# Designing a small binder for a CBS domain protein

The surface this binder covers is built from several helices and the loops beside them, with a broad hydrophobic patch bordered by charged side chains. It belongs to a CBS domain-containing protein from Actinomycetes. The binder has 64 residues and meets it mainly through its first and third helices.

Target sequence: MLVREIMTPYPAYIRMGADIRRAAEIISVSEVSHLMVLDHDDTFVGALSEDDLVRAMLPRFDDVMGGGGTMGDAFRIFLEKGREMAGRSIDTLVERDAITVASSEQVARAAVVMTEQRLRRLPVVDAGKLAGTLSRSDICRAVIYHS

Starting binder sequence: MEIYIYKILLYRIFRRAVKKRKLRKNPAVRRIYRRFRGKGEDEFTLSDLESMFVVVYFYFYVEQ

Every structure and outcome here is computed, and no affinity is measured. Each round applies swaps to the working design, the best binder so far, and is judged against it.

## Round 1

Would swapping tyrosine 6 to tryptophan and leucine 46 to glutamine make predicted binding weaker or stronger?

Result: Much weaker, most likely. In the binder's first helix, Tyr6 lies against target Met57, Phe78, Leu79 and Gly82 and hydrogen-bonds to the backbone of Leu79 and Arg83. The larger tryptophan turns toward target Ile20 and Leu53, bonding to Gly82 instead. In the third helix, polar Gln46 only grazes target Phe75, where leucine rested. Either change could be costly.

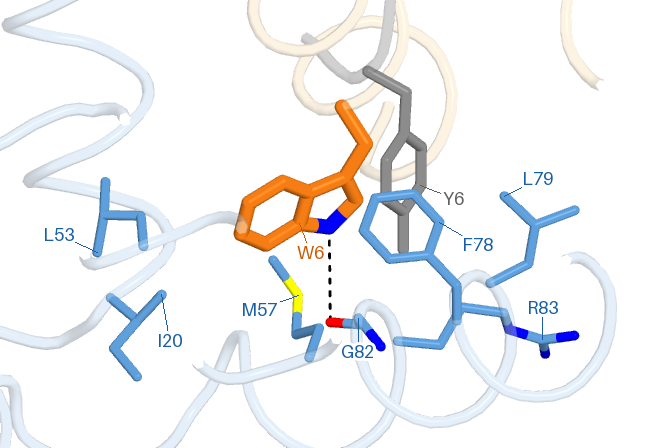
Tyrosine 6 to tryptophan near target Ile20, Phe78 and Gly82, with the old side chain gray, the new one orange and target residues blue. Here and below, any dashes link polar atoms that lie close in one sampled model; the discussion ignores those that don't recur across predictions.

## Round 2

With isoleucine 8 to valine, leucine 49 to methionine and phenylalanine 60 to leucine, does the variant retain, exceed or fall short of the working design's predicted binding?

Result: It exceeds it, and all three swaps carry forward. Val8 in the first helix still touches target Ser28, and Met49 in the third still meets target Phe75. Further along, Leu60 keeps target Asp51, Val54 and Leu58, while its backbone gains a hydrogen bond to Arg55. The smaller side chain may let the helix settle closer, though no swap can be credited alone.

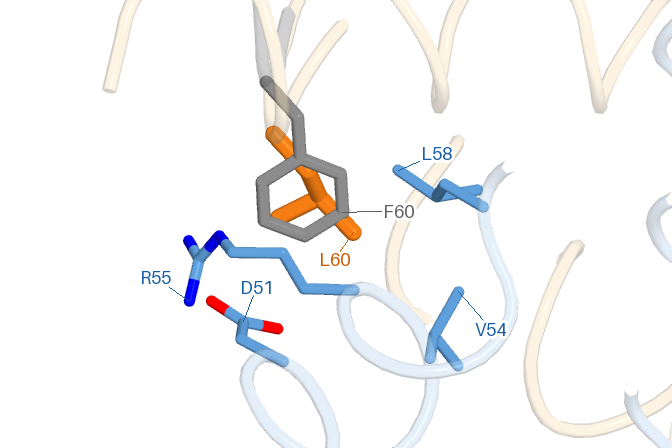
Phenylalanine 60 to leucine beside target Asp51, Val54, Arg55 and Leu58.

## Round 3

Do methionine 1 to glutamine and leucine 46 to phenylalanine favour predicted binding or disfavour it?

Result: They are predicted to disfavour it strongly. At the binder's tip, Met1 nestles among target Ala24, Met57, Gly82 and Ala86, whereas glutamine finds no lasting partner. Phe46 adds contact with target Phe75 and Leu79, so the vacated nonpolar site looks the likelier cause.

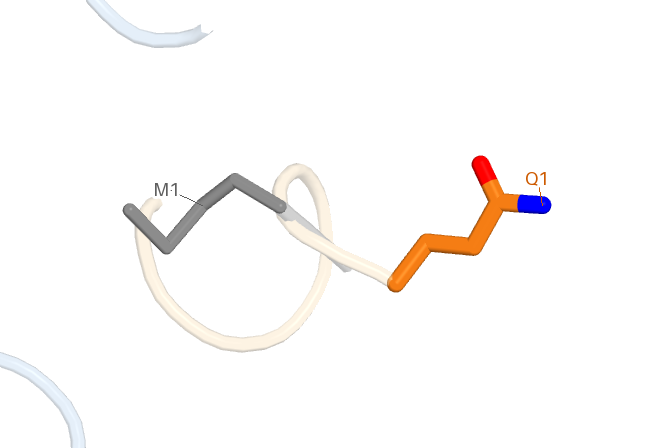
Methionine 1 to glutamine, with the old binder laid onto the new pose and no target residue near enough to draw.

## Round 4

Would tyrosine 6 to arginine, leucine 10 to phenylalanine and tyrosine 59 to tryptophan weaken or strengthen modelled binding?

Result: Weaken it greatly, by prediction. The variant has no reliable placement, so its contacts cannot be read. Beforehand, binder Tyr6 and Leu10 both lean on target Phe78, while third-helix Tyr59 only brushes target Asp51. Adding charge and bulk beside Phe78 plausibly upsets the fit.

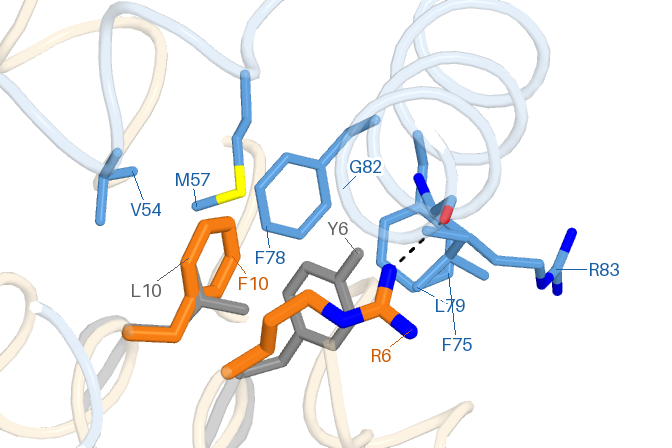
Tyrosine 6 to arginine and leucine 10 to phenylalanine near target Phe75, Phe78 and Leu79.

## Round 5

Is predicted binding retained, exceeded or reduced by leucine 46 to phenylalanine and phenylalanine 58 to tyrosine?

Result: It is reduced. Binder Phe46 again reaches target Phe75 and Leu79, but third-helix Tyr58 loses the contact phenylalanine made with target Met71. The added hydroxyl may suit that nonpolar neighbour poorly. This milder setback, which shares Phe46 with round 3, also hints that losing binder Met1 mattered there.

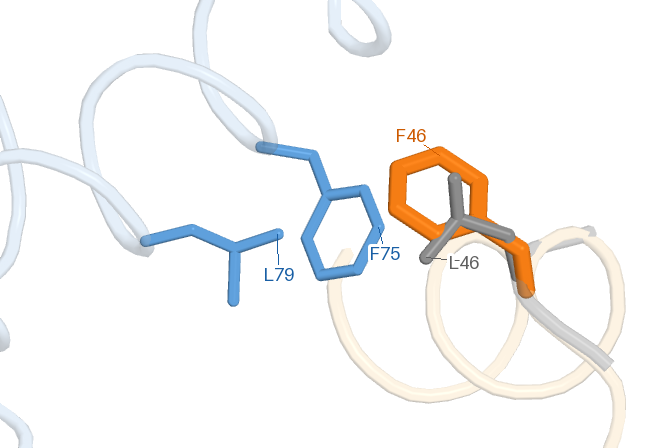
Leucine 46 to phenylalanine beside target Phe75 and Leu79.

## Round 6

Do glutamate 50 to aspartate and leucine 60 to glutamine help or hinder computed binding?

Result: They hinder it severely in the model. The binder's third-helix Glu50 rests against target Phe75. The shorter aspartate hydrogen-bonds to the backbone of target Ala74 and Phe75 but brings its charge close to Asp73. Binder Gln60 gives up leucine's packing on target Val54 and Leu58. Repulsion and lost hydrophobic contact may both contribute.

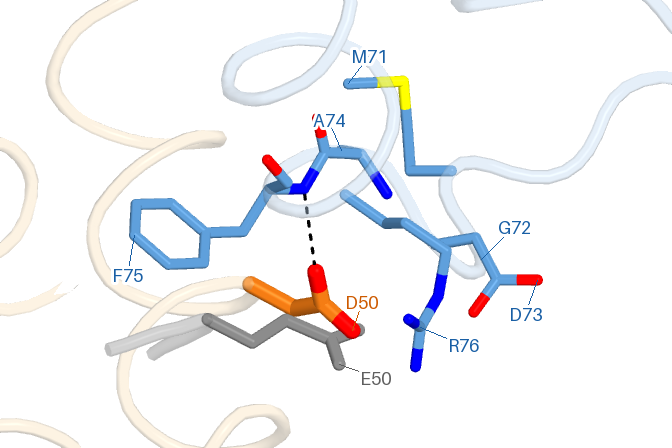
Glutamate 50 to aspartate near target Asp73, Ala74 and Phe75.

## Round 7

Would a variant with arginine 12 to valine, methionine 49 to tryptophan and phenylalanine 53 to valine be predicted to bind more weakly or more strongly?

Result: Far more weakly, the prediction suggests, and no dependable pose emerges. In the working design, first-helix Arg12 forms a salt bridge with target Glu50 and hydrogen-bonds to the backbone of Ile27 and Val32. Third-helix Phe53 spans target Leu58, Met71, Ala74, Phe75 and Phe78. Valine is probably too small for either job, and Trp49 might crowd target Phe75.

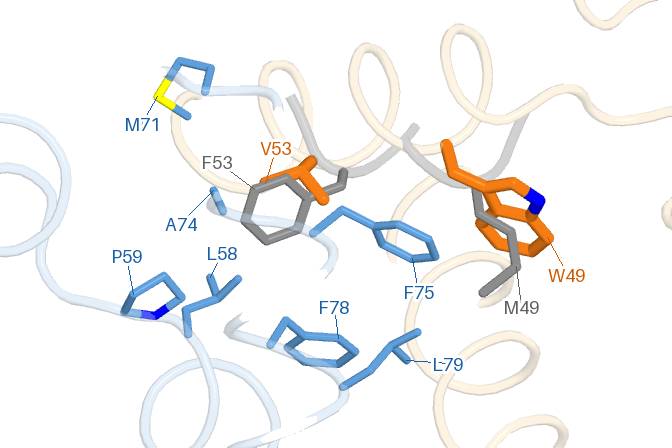
Phenylalanine 53 to valine and methionine 49 to tryptophan near target Met71, Phe75 and Phe78.

## Round 8

Given leucine 10 to isoleucine, arginine 12 to tyrosine and leucine 46 to glutamate, does predicted binding match, exceed or fall short of the working design's?

Result: It falls far short. Binder Ile10 keeps target Phe78, and Glu46 gains a salt bridge with target Arg76. Binder Tyr12 bonds to the backbone of target Ser28 but, being neutral, cannot replace arginine's salt bridge to target Glu50. Binder Met1 also loses much of its packing. The new charge pair apparently does not compensate.

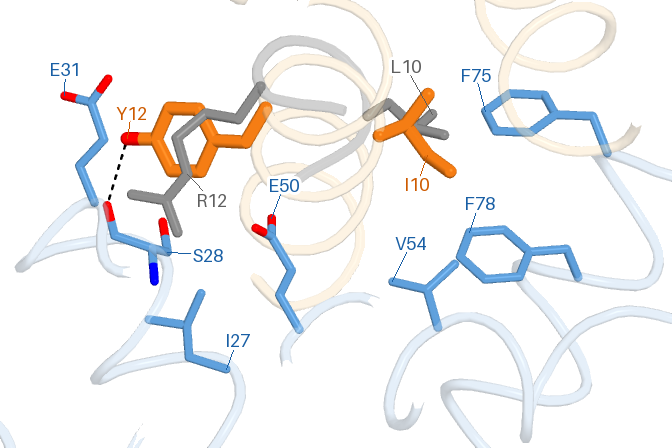
Arginine 12 to tyrosine and leucine 10 to isoleucine near target Ser28, Glu50 and Phe78.

## Round 9

Do leucine 9 to phenylalanine and arginine 12 to methionine favour modelled binding or work against it?

Result: They are predicted to work heavily against it. The binder shifts position. First-helix residue 9 leaves target Val54 for a site around Ile20, Ala24 and Met57, while Met12 trades arginine's polar bonds for packing on target Ala24, Ile27, Leu53 and Met57. Those directional bonds may be what holds the helix in register.

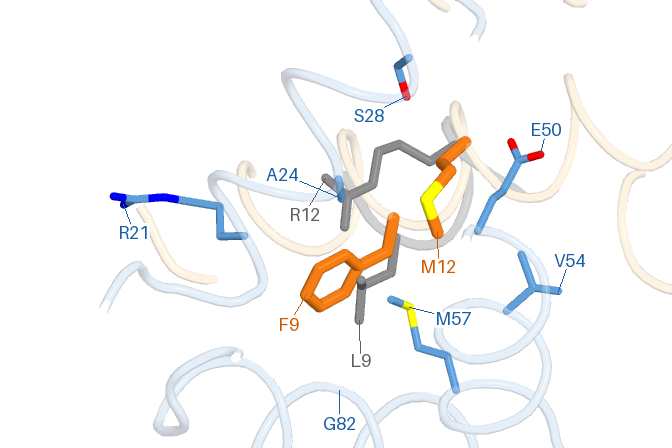
Arginine 12 to methionine and leucine 9 to phenylalanine near target Ala24, Glu50 and Met57, with the old binder laid onto the new pose.

## Round 10

Would glutamate 41 to valine and tyrosine 61 to threonine make predicted binding weaker or stronger?

Result: Stronger, most likely, and both swaps join the working design. Binder residue 41 sits in a loop, with no steady target contact before or after. Near the third helix's end, Thr61 merely brushes target Leu58, giving up tyrosine's contacts with target Arg60 and Phe61. Binder Leu60 gains packing on target Arg55, but the contacts do not really explain the improvement.

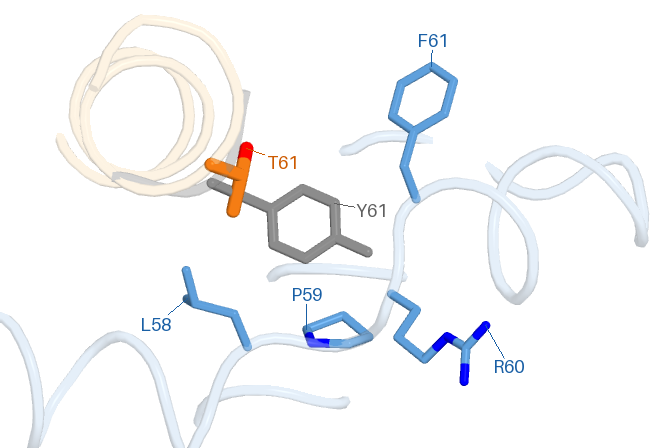
Tyrosine 61 to threonine beside target Leu58, Pro59, Arg60 and Phe61.

## Round 11

With arginine 16 to tyrosine, glutamate 50 to arginine and leucine 60 to phenylalanine, is predicted binding retained, exceeded or reduced?

Result: It is reduced. First-helix Arg16 pairs with target Glu50 and Asp51, whereas tyrosine loses both salt bridges and leans on target Arg120. Binder Arg50 still touches target Phe75. Binder Phe60 keeps leucine's neighbours but loses the backbone bond to target Arg55. The missing polar links offer a reasonable explanation.

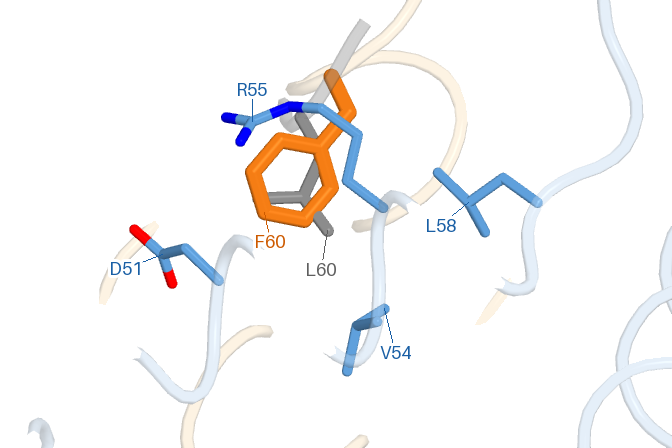
Leucine 60 to phenylalanine among target Asp51, Val54, Arg55 and Leu58.

## Round 12

Do tyrosine 6 to phenylalanine, alanine 28 to glutamate and threonine 61 to arginine favour computed binding or disfavour it?

Result: Neither, the prediction suggests, and the working design stays. Binder Phe6 keeps target Phe78, Leu79 and Gly82 without tyrosine's hydrogen bonds, so the ring may matter more than the hydroxyl. Second-helix residue 28 remains off the interface. Binder Arg61 adds a backbone bond to target Leu58 and contact with Arg60, which could mask a small loss.

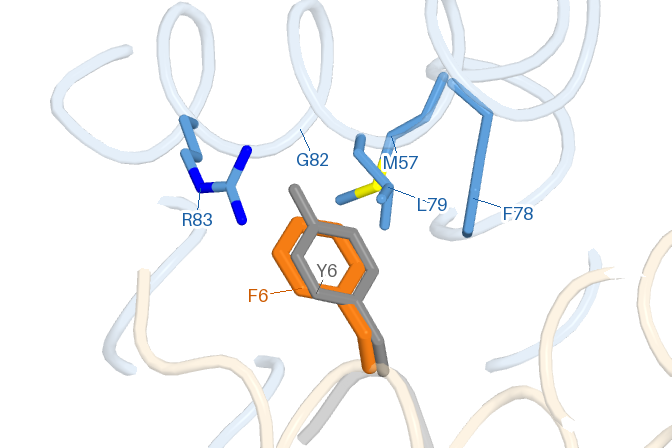
Tyrosine 6 to phenylalanine beside target Phe78, Leu79, Gly82 and Arg83.

## Round 13

Would methionine 49 to glutamate and glutamate 50 to methionine be expected to weaken or strengthen binding?

Result: Weaken it sharply, by prediction. Both binder positions still touch target Phe75, and Met50 adds Gly72. However, a carboxylate now replaces a nonpolar side chain against that ring, which is probably unfavourable. Far away, binder Met1 also slips from target Ala24, Met57 and Gly82.

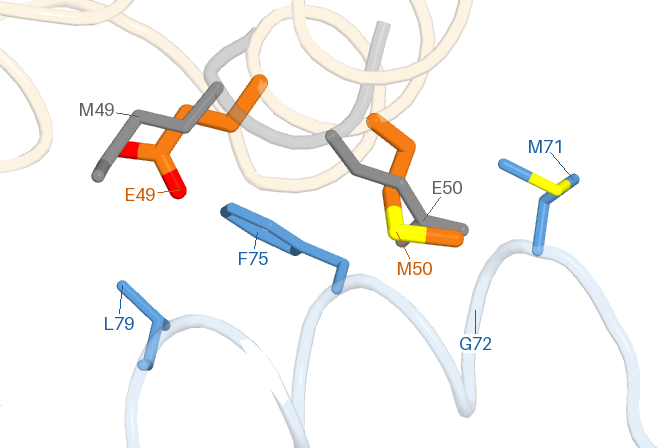
Glutamate 50 to methionine and methionine 49 to glutamate near target Gly72 and Phe75.

## Round 14

Does a variant with tyrosine 6 to leucine, tyrosine 57 to glutamate and leucine 60 to phenylalanine retain, exceed or fall short of the working design's predicted binding?

Result: It falls well short. Binder Leu6 meets only target Met57, abandoning Phe78 and Leu79. Third-helix Tyr57 covers target Leu58, Pro59, Phe61 and Met71 and bonds to the loop's backbone, while glutamate keeps only Met71. Binder Phe60 again lacks the bond to target Arg55. Removing two well-seated rings probably accounts for much of the drop.

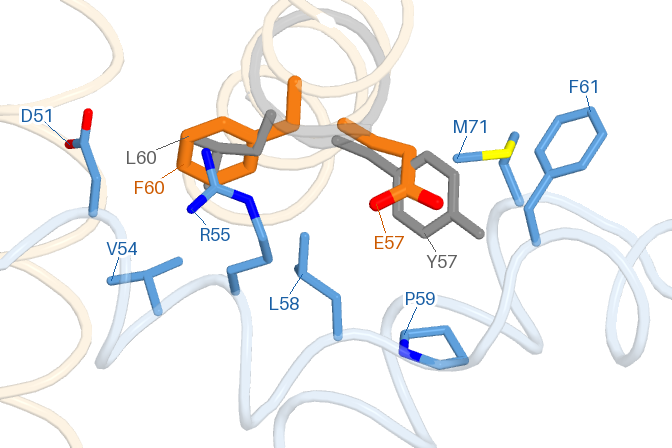
Leucine 60 to phenylalanine and tyrosine 57 to glutamate near target Arg55, Pro59, Phe61 and Met71.

## Round 15

Do leucine 10 to methionine and glutamate 50 to proline help or hinder predicted binding?

Result: They hinder it in the model. Binder Met10 keeps target Phe78 and adds Phe75, which Pro50 also touches. Proline lacks the backbone hydrogen a helix needs and may strain the third helix. Binder Met1 and Arg12 also lose some contacts, so the cause is uncertain.

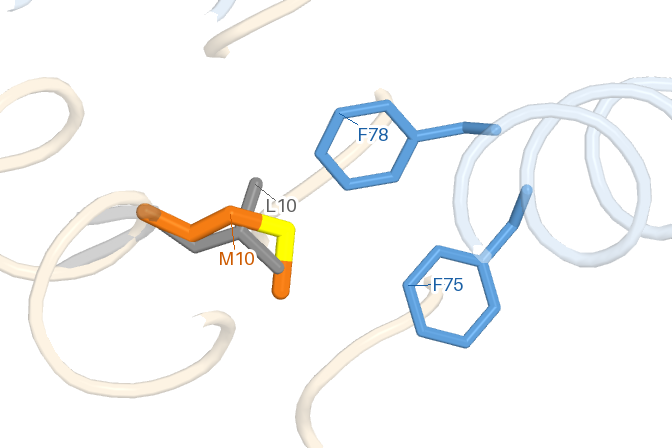
Leucine 10 to methionine beside target Phe75 and Phe78.

## Round 16

Would arginine 12 to alanine, glutamate 50 to glutamine and phenylalanine 53 to leucine make modelled binding weaker or stronger?

Result: Much weaker, most likely. Binder Ala12 loses the salt bridge and backbone bonds. Leu53 keeps target Ala74 and Phe78 but misses Leu58, Met71 and Phe75. Binder Gln50 also leaves Phe75, bonding to the backbone of target Gly72. Both the polar anchoring and the hydrophobic centre appear to suffer.

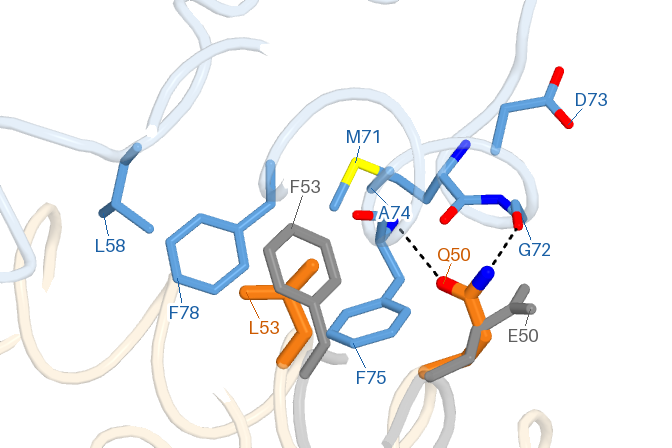
Phenylalanine 53 to leucine and glutamate 50 to glutamine near target Met71, Gly72, Phe75 and Phe78.

## Round 17

Is predicted binding retained, exceeded or reduced by methionine 1 to glutamate and glutamate 50 to proline?

Result: It is greatly reduced. Binder Pro50 still touches target Phe75, but Glu1 leaves methionine's site, and Tyr6 loses its bonds to target Leu79 and Arg83. Round 15 has the same proline and suffers less, which supports a need for a nonpolar first residue.

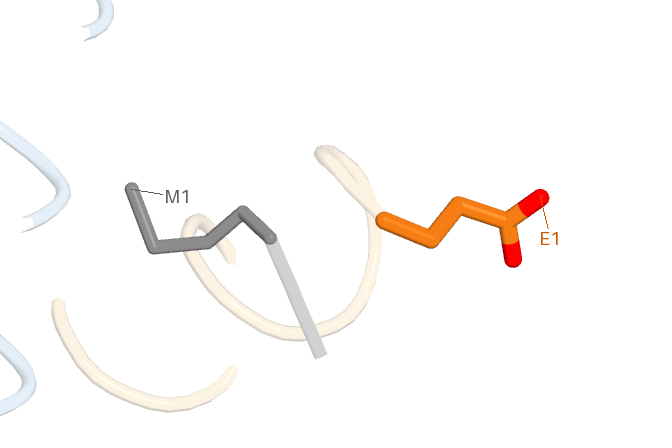
Methionine 1 to glutamate, with the old binder laid onto the new pose and no target residue within drawing range.

## Round 18

Do isoleucine 5 to arginine, valine 8 to asparagine and arginine 12 to phenylalanine favour computed binding or disfavour it?

Result: They are predicted to disfavour it strongly. In the first helix, Ile5 lies against target Ala24 and Glu25. Arginine there pairs with Glu25 but approaches the like charge of target Arg21. Binder Asn8 keeps target Ser28, and Phe12 touches Ser28 and Glu31 without any of arginine's polar bonds. That loss is again a likely contributor.

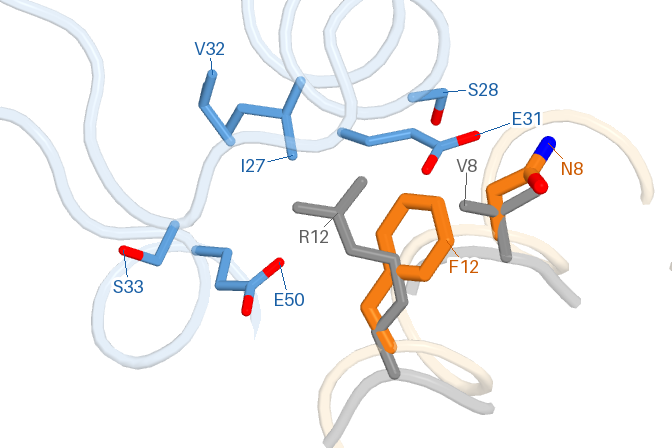
Arginine 12 to phenylalanine and valine 8 to asparagine near target Ser28, Glu31 and Glu50.

## Round 19

Would tyrosine 57 to phenylalanine, phenylalanine 58 to leucine and leucine 60 to phenylalanine weaken or strengthen predicted binding?

Result: Weaken it, most likely. Binder Phe57 keeps most of its packing but, lacking a hydroxyl, loses the bonds to the backbone of target Pro59 and Phe61. Binder Leu58 no longer reaches target Phe61 or Met71, and Phe60 forfeits the bond to target Arg55. These losses may add up.

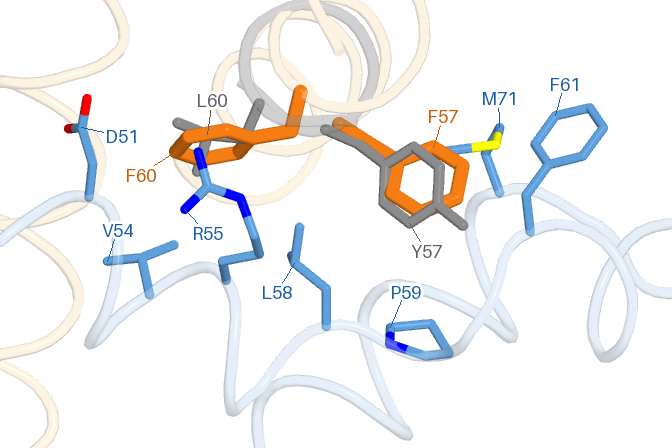
Tyrosine 57 to phenylalanine and leucine 60 to phenylalanine near target Arg55, Pro59, Phe61 and Met71.

## What the predictions favour

The best design comes from round 10, with a confidently modelled interface and better predicted binding than the start. It carries isoleucine 8 to valine, glutamate 41 to valine, leucine 49 to methionine, phenylalanine 60 to leucine and tyrosine 61 to threonine.

Final binder sequence: MEIYIYKVLLYRIFRRAVKKRKLRKNPAVRRIYRRFRGKGVDEFTLSDMESMFVVVYFYLTVEQ

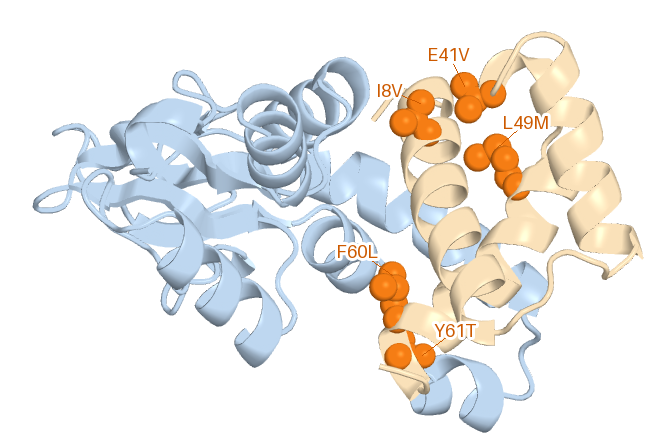
The final complex, with the target pale blue, the binder pale orange and side chains that differ from the start as orange spheres.

Because swaps always come in groups, each preference is an inference. On the binder's first helix, the predictions favour Arg12 and Arg16 facing target Glu50 and Asp51, and every variant lacking Arg12 fares far worse. They also favour nonpolar Met1 near target Ala24 and Ala86, and tyrosine or phenylalanine at position 6 against target Phe78 and Leu79.

On the third helix, they favour Phe53 across the hydrophobic centre, nonpolar residue 49 against target Phe75, Tyr57 bonded to the target's loop, Phe58 beside target Met71, and Leu60 near target Val54 and Arg55. No variant replacing binder Leu46 or Glu50 improves, while position 61 appears tolerant.

The predictions argue against polar residues at these nonpolar sites, smaller side chains at binder position 53, and like charges near target Arg21 or Asp73. Above all, they favour keeping the existing salt bridges and backbone bonds over trading them for extra hydrophobic contact.